The target is subtilisin inhibitor from Streptomyces albogriseolus.

Target sequence: DAPSALYAPSALVLTVGKGVSATTAAPERAVTLTCAPGPSGTHPAAGSACADLAAVGGDLNALTRGEDVMCPMVYDPVLLTVDGVWQGKRVSYERVFSNECEMNAHGSSVFAF

Starting minibinder: NDEEIEEEIREVVFILFTPIARIMNRSGDGKIFDEFYEQLYEEFKDYFDDEEELLDLFEDAFEEAVEALNN

Predicted complex (target, then binder):
Amino acid sequence: DAPSALYAPSALVLTVGKGVSATTAAPERAVTLTCAPGPSGTHPAAGSACADLAAVGGDLNALTRGEDVMCPMVYDPVLLTVDGVWQGKRVSYERVFSNECEMNAHGSSVFAF
Amino acid sequence: NDEEIEEEIREVVFILFTPIARIMNRSGDGKIFDEFYEQLYEEFKDYFDDEEELLDLFEDAFEEAVEALNN
């Protein structure tokens, strides 16, 4: 069921930094997340992050904001990037959040690093 | 066959090293590179008979990623 009969890894690099463009933003922190084989990496909640990604089939656009999270209405933009592969398919995701609280509220445990 | 698997790994490594190169270019901090390098090595080492082949692949992928950021 994987598109390749060969190796189909799930491994991602996630970064967050201040700014609005991946080419100009300076990353403040980054984590690695490997989900196949098994959850691992420097992501603080690798197990739950991998489970949340599996629930949406690796589609980062399908991760949703938590309904009961309240964030200040402050514009201090952060850029979140996710690059890598999910079950052998390339992942390239980039999103600007109004502030870090909004980023942490979004994406379940995947963006909470 | 081993060559197809190695080519797929090369593509995966290139994709993963792109954000790492960005971090190093912006911050000058090599810590994330070292941690990521170790994780990738452990993941892929069983697919190569010779450690030097894997390390050469990593070096090539990283250089390509850095070149892409500079263009």

Every structure and outcome here is a computed prediction, with no measurement behind it.

Round 1 changes Ile32 to Leu and Glu43 to Tyr, both in the binder's second helix, and ranks about the same as the starting design. Leu32 only grazes the target's Ala30, where Ile had no steady partner. Tyr43 gives up Glu's hydrogen bond to target Tyr7, lies against target Pro9, Thr34, Ala36 and Pro37, and bonds to the Ala36 backbone. The broader contact brings no clear gain, so the starting design stays the parent.

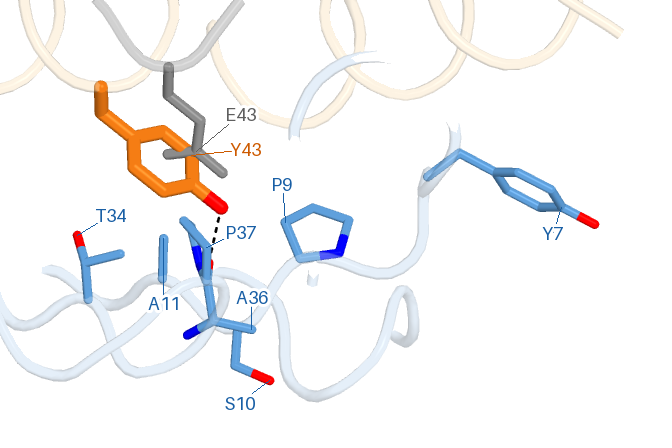
Glu43 to Tyr near target Tyr7, Pro9, Thr34, Ala36 and Pro37, with the old side chain gray, the new one orange and target residues blue. These views use one predicted model apiece and draw its polar contacts as dashes; the description keeps to bonds found in a majority of the models.

Round 2 tries Ile23 to Thr in the first helix, and the ranking holds level. Both side chains rest on the target's Pro27, so a smaller, more polar residue seems tolerated here. The change is not kept.

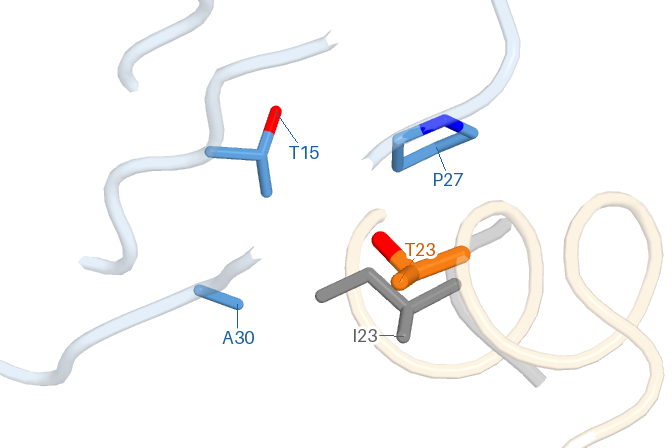
Ile23 to Thr beside target Thr15, Pro27 and Ala30.

In round 3, Ile20 to Val and Ile23 to Val together tie with the parent and are dropped. Each removes a carbon from a first-helix side chain. Val20 brushes the target's Val13, while Val23 keeps target Pro27 and adds Ala30. Nearby, binder Arg26 trades its hydrogen bond to the target's Thr23 backbone for a salt bridge with Glu28, so gains and losses may cancel.

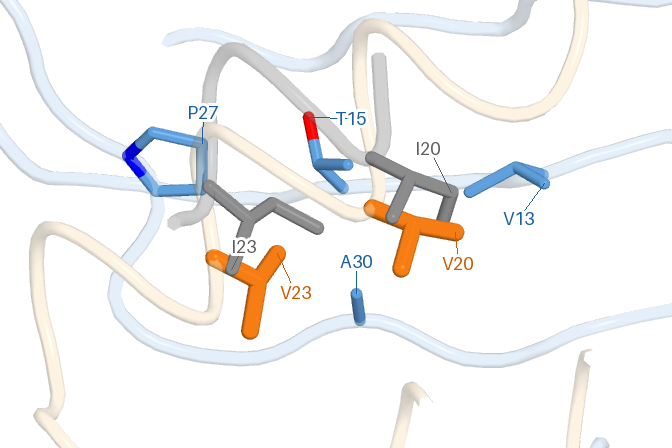
Ile23 to Val and Ile20 to Val, with target Val13, Thr15, Pro27 and Ala30.

Round 4 pairs Glu8 to Gln with Val12 to Tyr in the first helix, and ranks no differently to speak of. Glu8 only skimmed the target's Ser4 and Tyr7, whereas Gln meets Ala5 and bonds to the Tyr7 backbone. Binder Tyr12 keeps Val's contact with target Val85 and extends to Tyr7 and Pro9 in the N-terminal loop. The contacts don't explain why this earns nothing, and the parent stands.

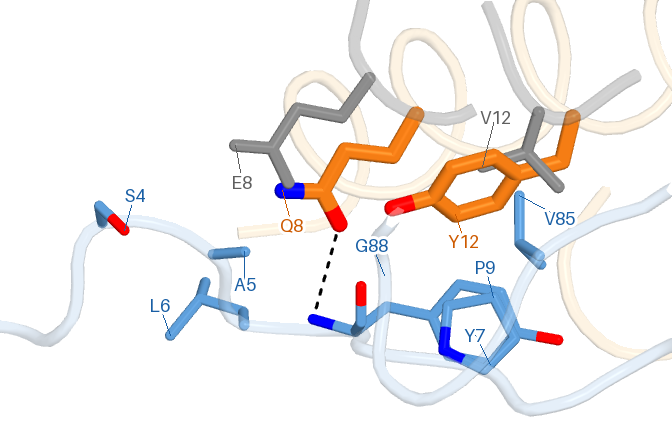
Val12 to Tyr and Glu8 to Gln among target Ala5, Tyr7, Pro9 and Val85.

Round 5, Glu4 to Phe with Val12 to Trp, comes out even and is set aside. Near the binder's N-terminus, Glu4 had a glancing contact with target Leu6, and Phe finds no lasting partner. Trp12 spreads from target Val85 onto Leu6, Tyr7 and Ala8. However, binder Leu16 loses target Leu12 and binder Tyr47 loses target Tyr7, which may offset what the large ring adds.

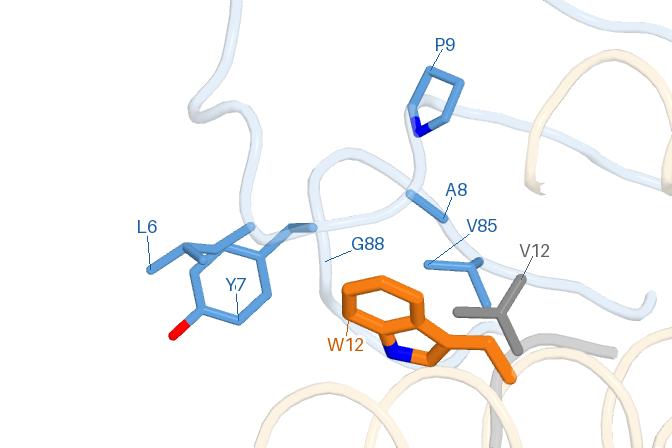
Val12 to Trp with target Leu6, Tyr7, Ala8 and Val85.

Round 6 changes Arg26 to Leu and Glu43 to Phe, leaving the ranking essentially unchanged. Late in the first helix, Leu26 cannot make Arg's hydrogen bond to the target's Thr23 backbone and settles against Ala26 and Pro27. Phe43 likewise exchanges a bond to target Tyr7 for contact with Thr34 and Pro37. Together these swaps from polar to nonpolar look like an even trade, and neither is kept.

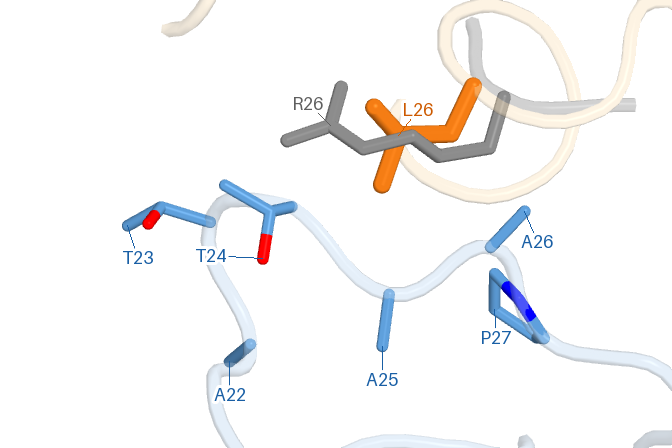
Arg26 to Leu alongside the target stretch from Ala22 to Pro27.

Round 7 makes Ser27 to Met and Phe36 to Met, and ranks slightly better. Ser27, in the first helix, had no steady contact, but the longer Met reaches the target's Pro27 and Glu28. In the second helix, Met36 keeps Phe's contacts with target Val13 and Thr32 and adds Ala30 and Val31. A flexible hydrophobic chain may follow these strands more easily than a rigid ring, though either change could be responsible. Both go into the new parent.

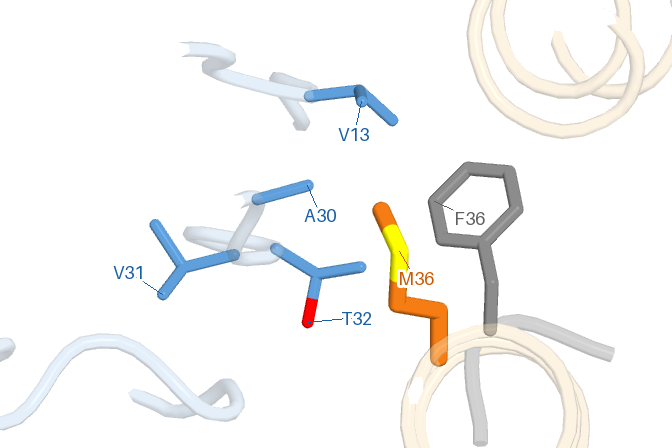
Phe36 to Met against target Val13, Ala30, Val31 and Thr32.

With Glu8 to Thr and Glu35 to His, round 8 ranks on a par with that parent. Thr8 leans on the target's Tyr7, as Glu does in this background. In the second helix, His35 turns a faint contact with target Thr42 into a fuller one. Neither negative charge appears essential, but the replacements are not carried forward.

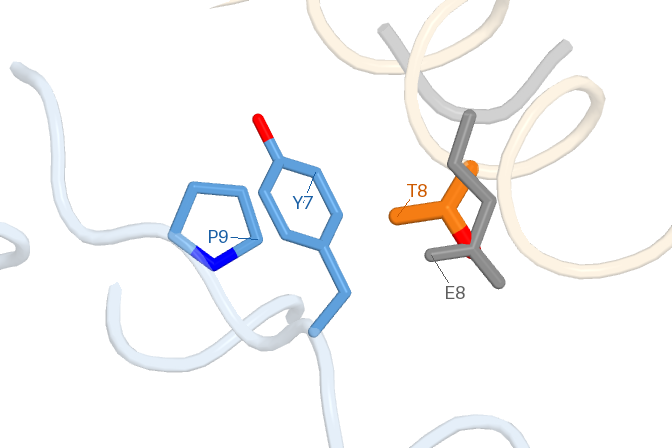
Glu8 to Thr near target Tyr7 and Pro9.

Round 9 combines Ile15 to Gln with Met27 to Arg, and the result is a tie. Midway along the first helix, Gln15 retains Ile's contacts with target Gly84 and Arg90, adds Val85 and hydrogen bonds to Arg90. Arg27 replaces Met's contacts at target Pro27 and Glu28 with a bond to the Glu28 backbone. The new bonds may only repay the cost of taking polar groups out of water. The parent stays.

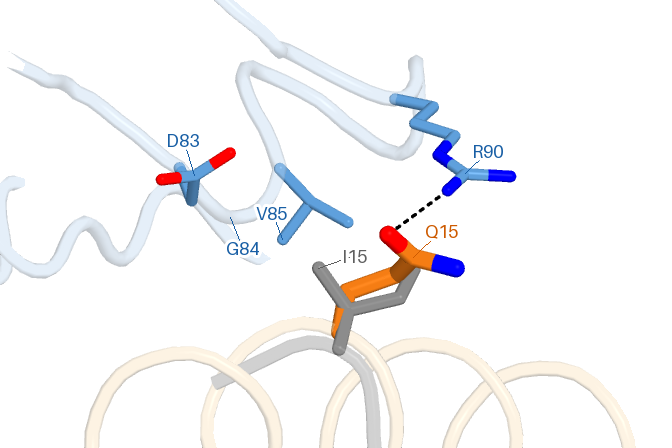
Ile15 to Gln with target Asp83, Gly84, Val85 and Arg90.

Round 10 tries Ile5 to Trp and Ile9 to Phe early in the first helix, and the ranking hardly moves. Both isoleucines touch the target's Tyr7. Trp5 keeps that contact while Phe9 loses it, so the extra bulk finds no new surface, and both changes are dropped.

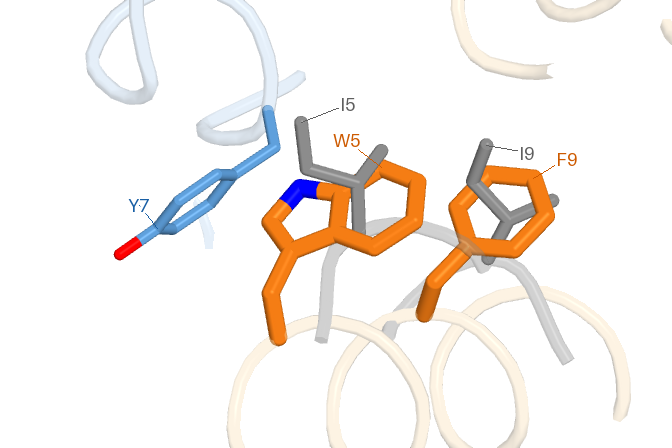
Ile5 to Trp and Ile9 to Phe beside target Tyr7.

Round 11 changes Leu16 to Met and Ile32 to Met, and ranks worse. In the first helix, Met16 keeps Leu's contacts with target Ala11, Leu12 and Val13 and adds Gly84, while Met32 sits more fully on target Ala30 than Ile did. Elsewhere, though, binder Ile9, Ile20 and Ile23 lose target Tyr7, Val13 and Ala30 respectively. The longer side chains may unseat their neighbors, but their effects can't be separated. Both are discarded.

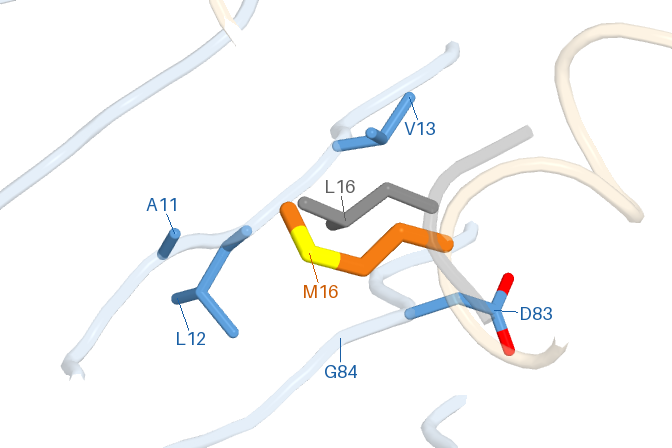
Leu16 to Met among target Ala11, Leu12, Val13 and Gly84.

In round 12, Ile15 to Asp and Met36 to Val give a design that ranks worse than the parent. Asp15 loses the target's Gly84 and Arg90 and merely grazes Val85, with no salt bridge to Arg90 in return. The short Val36 retains target Thr32 but lets go of Val13, Ala30 and Val31. Reduced hydrophobic cover of the strands, at either position or both, is a plausible cause. Neither change is kept.

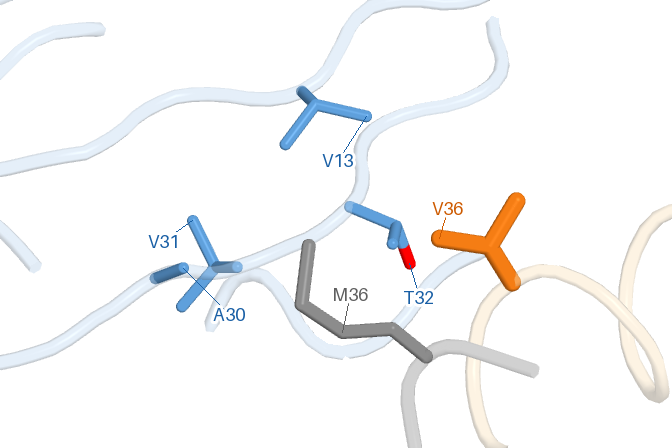
Met36 to Val with target Val13, Ala30, Val31 and Thr32.

Round 13 tests Ile5 to Met alone and ranks about the same. The side chain moves from the target's Tyr7 to its neighbor Leu6. Taken with the earlier Trp, this suggests the position accepts various hydrophobic shapes. The parent keeps Ile.

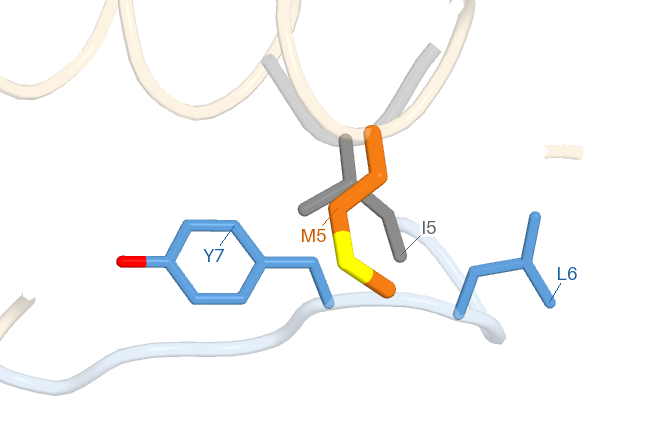
Ile5 to Met near target Leu6 and Tyr7.

Round 14 makes Val12 to Tyr on its own, and ranks better. Val touched only the target's Val85, whereas Tyr also covers Ala8 and Pro9 and hydrogen bonds to the Pro9 backbone. A ring with a polar tip seems suited to spanning strand and loop here. The pose shifts too, with binder Ile9 moving from target Tyr7 to Leu6 and binder Glu8 bonding to target Ser4.

The same change gave no gain in round 4, where it came with Gln8, lacked Met27 and Met36 and made no bond to target Pro9. Its benefit therefore seems to depend on its surroundings. Tyr12 joins the parent.

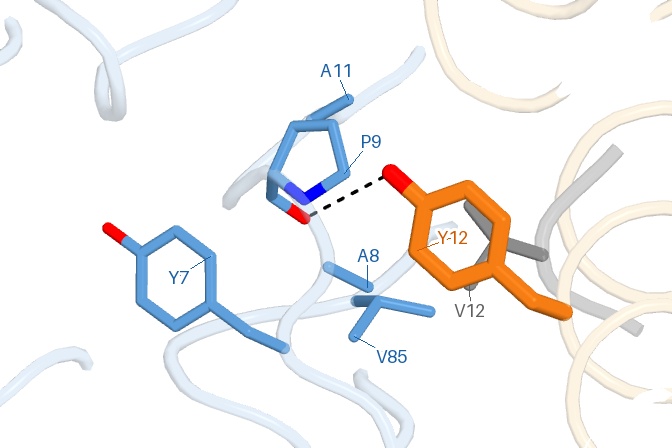
Val12 to Tyr with target Tyr7, Ala8, Pro9 and Val85.

Round 15 pairs Met36 to His with Glu43 to Phe, and ranks far worse. In the parent's current pose, Met36 touches just target Thr32. His adds target Ala30, Val31 and Thr42, with hydrogen bonds to Thr42 and the Ala30 backbone. Phe43 extends Glu's contact with target Pro9 to Ala11, Thr34, Ala36 and Pro37. But the binder shifts, and its Glu8, Ile9 and Tyr12 lose target Ser4, Leu6 and Ala8 respectively.

That displacement, or the burial of a polar imidazole, may outweigh the added contacts. Phe43 was tolerated in round 6, which casts some suspicion on His36, although that was a different parent. Both are dropped.

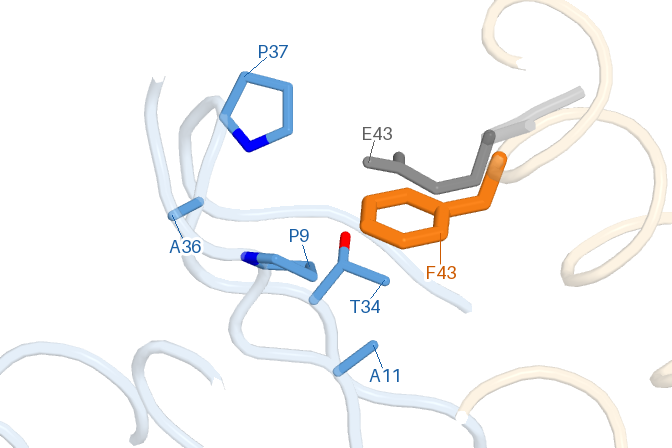
Glu43 to Phe near target Pro9, Ala11, Thr34, Ala36 and Pro37, with the old binder overlaid on the new pose.

Round 16 changes Ile23 to Val and Arg26 to Tyr, and the pair ranks better. Val23 keeps the target's Ala30 and releases Thr15. Arg26 touched target Pro27 and bonded to the backbone of Ala22, Thr23 and Ala25, while Tyr gives up those bonds and lies on Ala26 and Pro27. Binder Arg22 also gains target Pro27, and binder Met27 regains target Glu28.

Aromatic rings often stack well on proline, which could explain why Leu26 reached the same residues in round 6 without a gain. Still, neither change is tested alone, so the credit belongs to the pair, and both are kept.

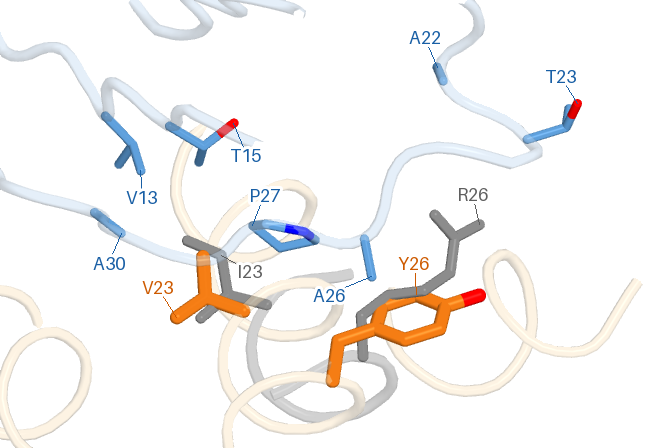
Arg26 to Tyr and Ile23 to Val with target Thr15, Ala22, Thr23, Ala26, Pro27 and Ala30.

This is the best design overall. It carries Val12 to Tyr, Ile23 to Val, Arg26 to Tyr, Ser27 to Met and Phe36 to Met, and ranks far better than the start, with moderate confidence in its predicted interface.

Final sequence: NDEEIEEEIREYVFILFTPIARVMNYMGDGKIFDEMYEQLYEEFKDYFDDEEELLDLFEDAFEEAVEALNN

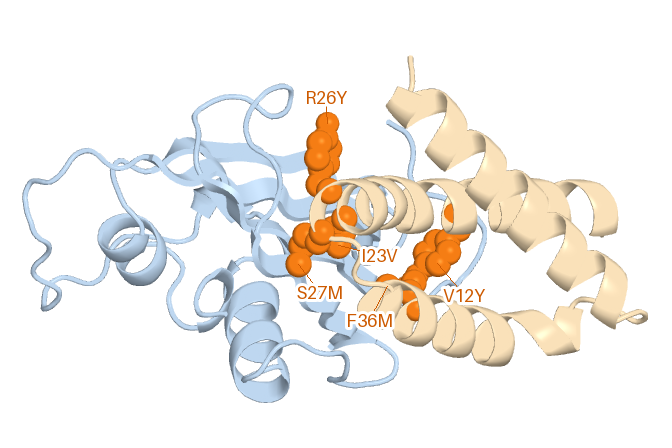
The whole final complex, with the target pale blue, the binder pale orange and side chains that differ from the start as orange spheres.

The predictions favor a binder that lays a mostly hydrophobic helix face across the target's strands and reaches the loops at either end. In the middle, binder Ile15, Leu16, Pro19 and Ile20 cover the patch around target Ala11, Val13, Gly84 and Val85. At one end, the best-supported choice is Tyr at binder position 12, bonded to the target's Pro9 backbone. At the other, the favored combination is a small Val23, an aromatic Tyr26 and a flexible Met27 around target Ala26 to Ala30. The second helix adds nonpolar Ile32 and Met36 over target Thr32, while binder positions 5, 8 and 35 look more forgiving.

The predictions disfavor Met16 with Met32, Asp15 with Val36 and, above all, His36 with Phe43. Each of those pairs costs contacts elsewhere along the first helix, so a new contact or hydrogen bond is best judged by what happens to the rest of the interface.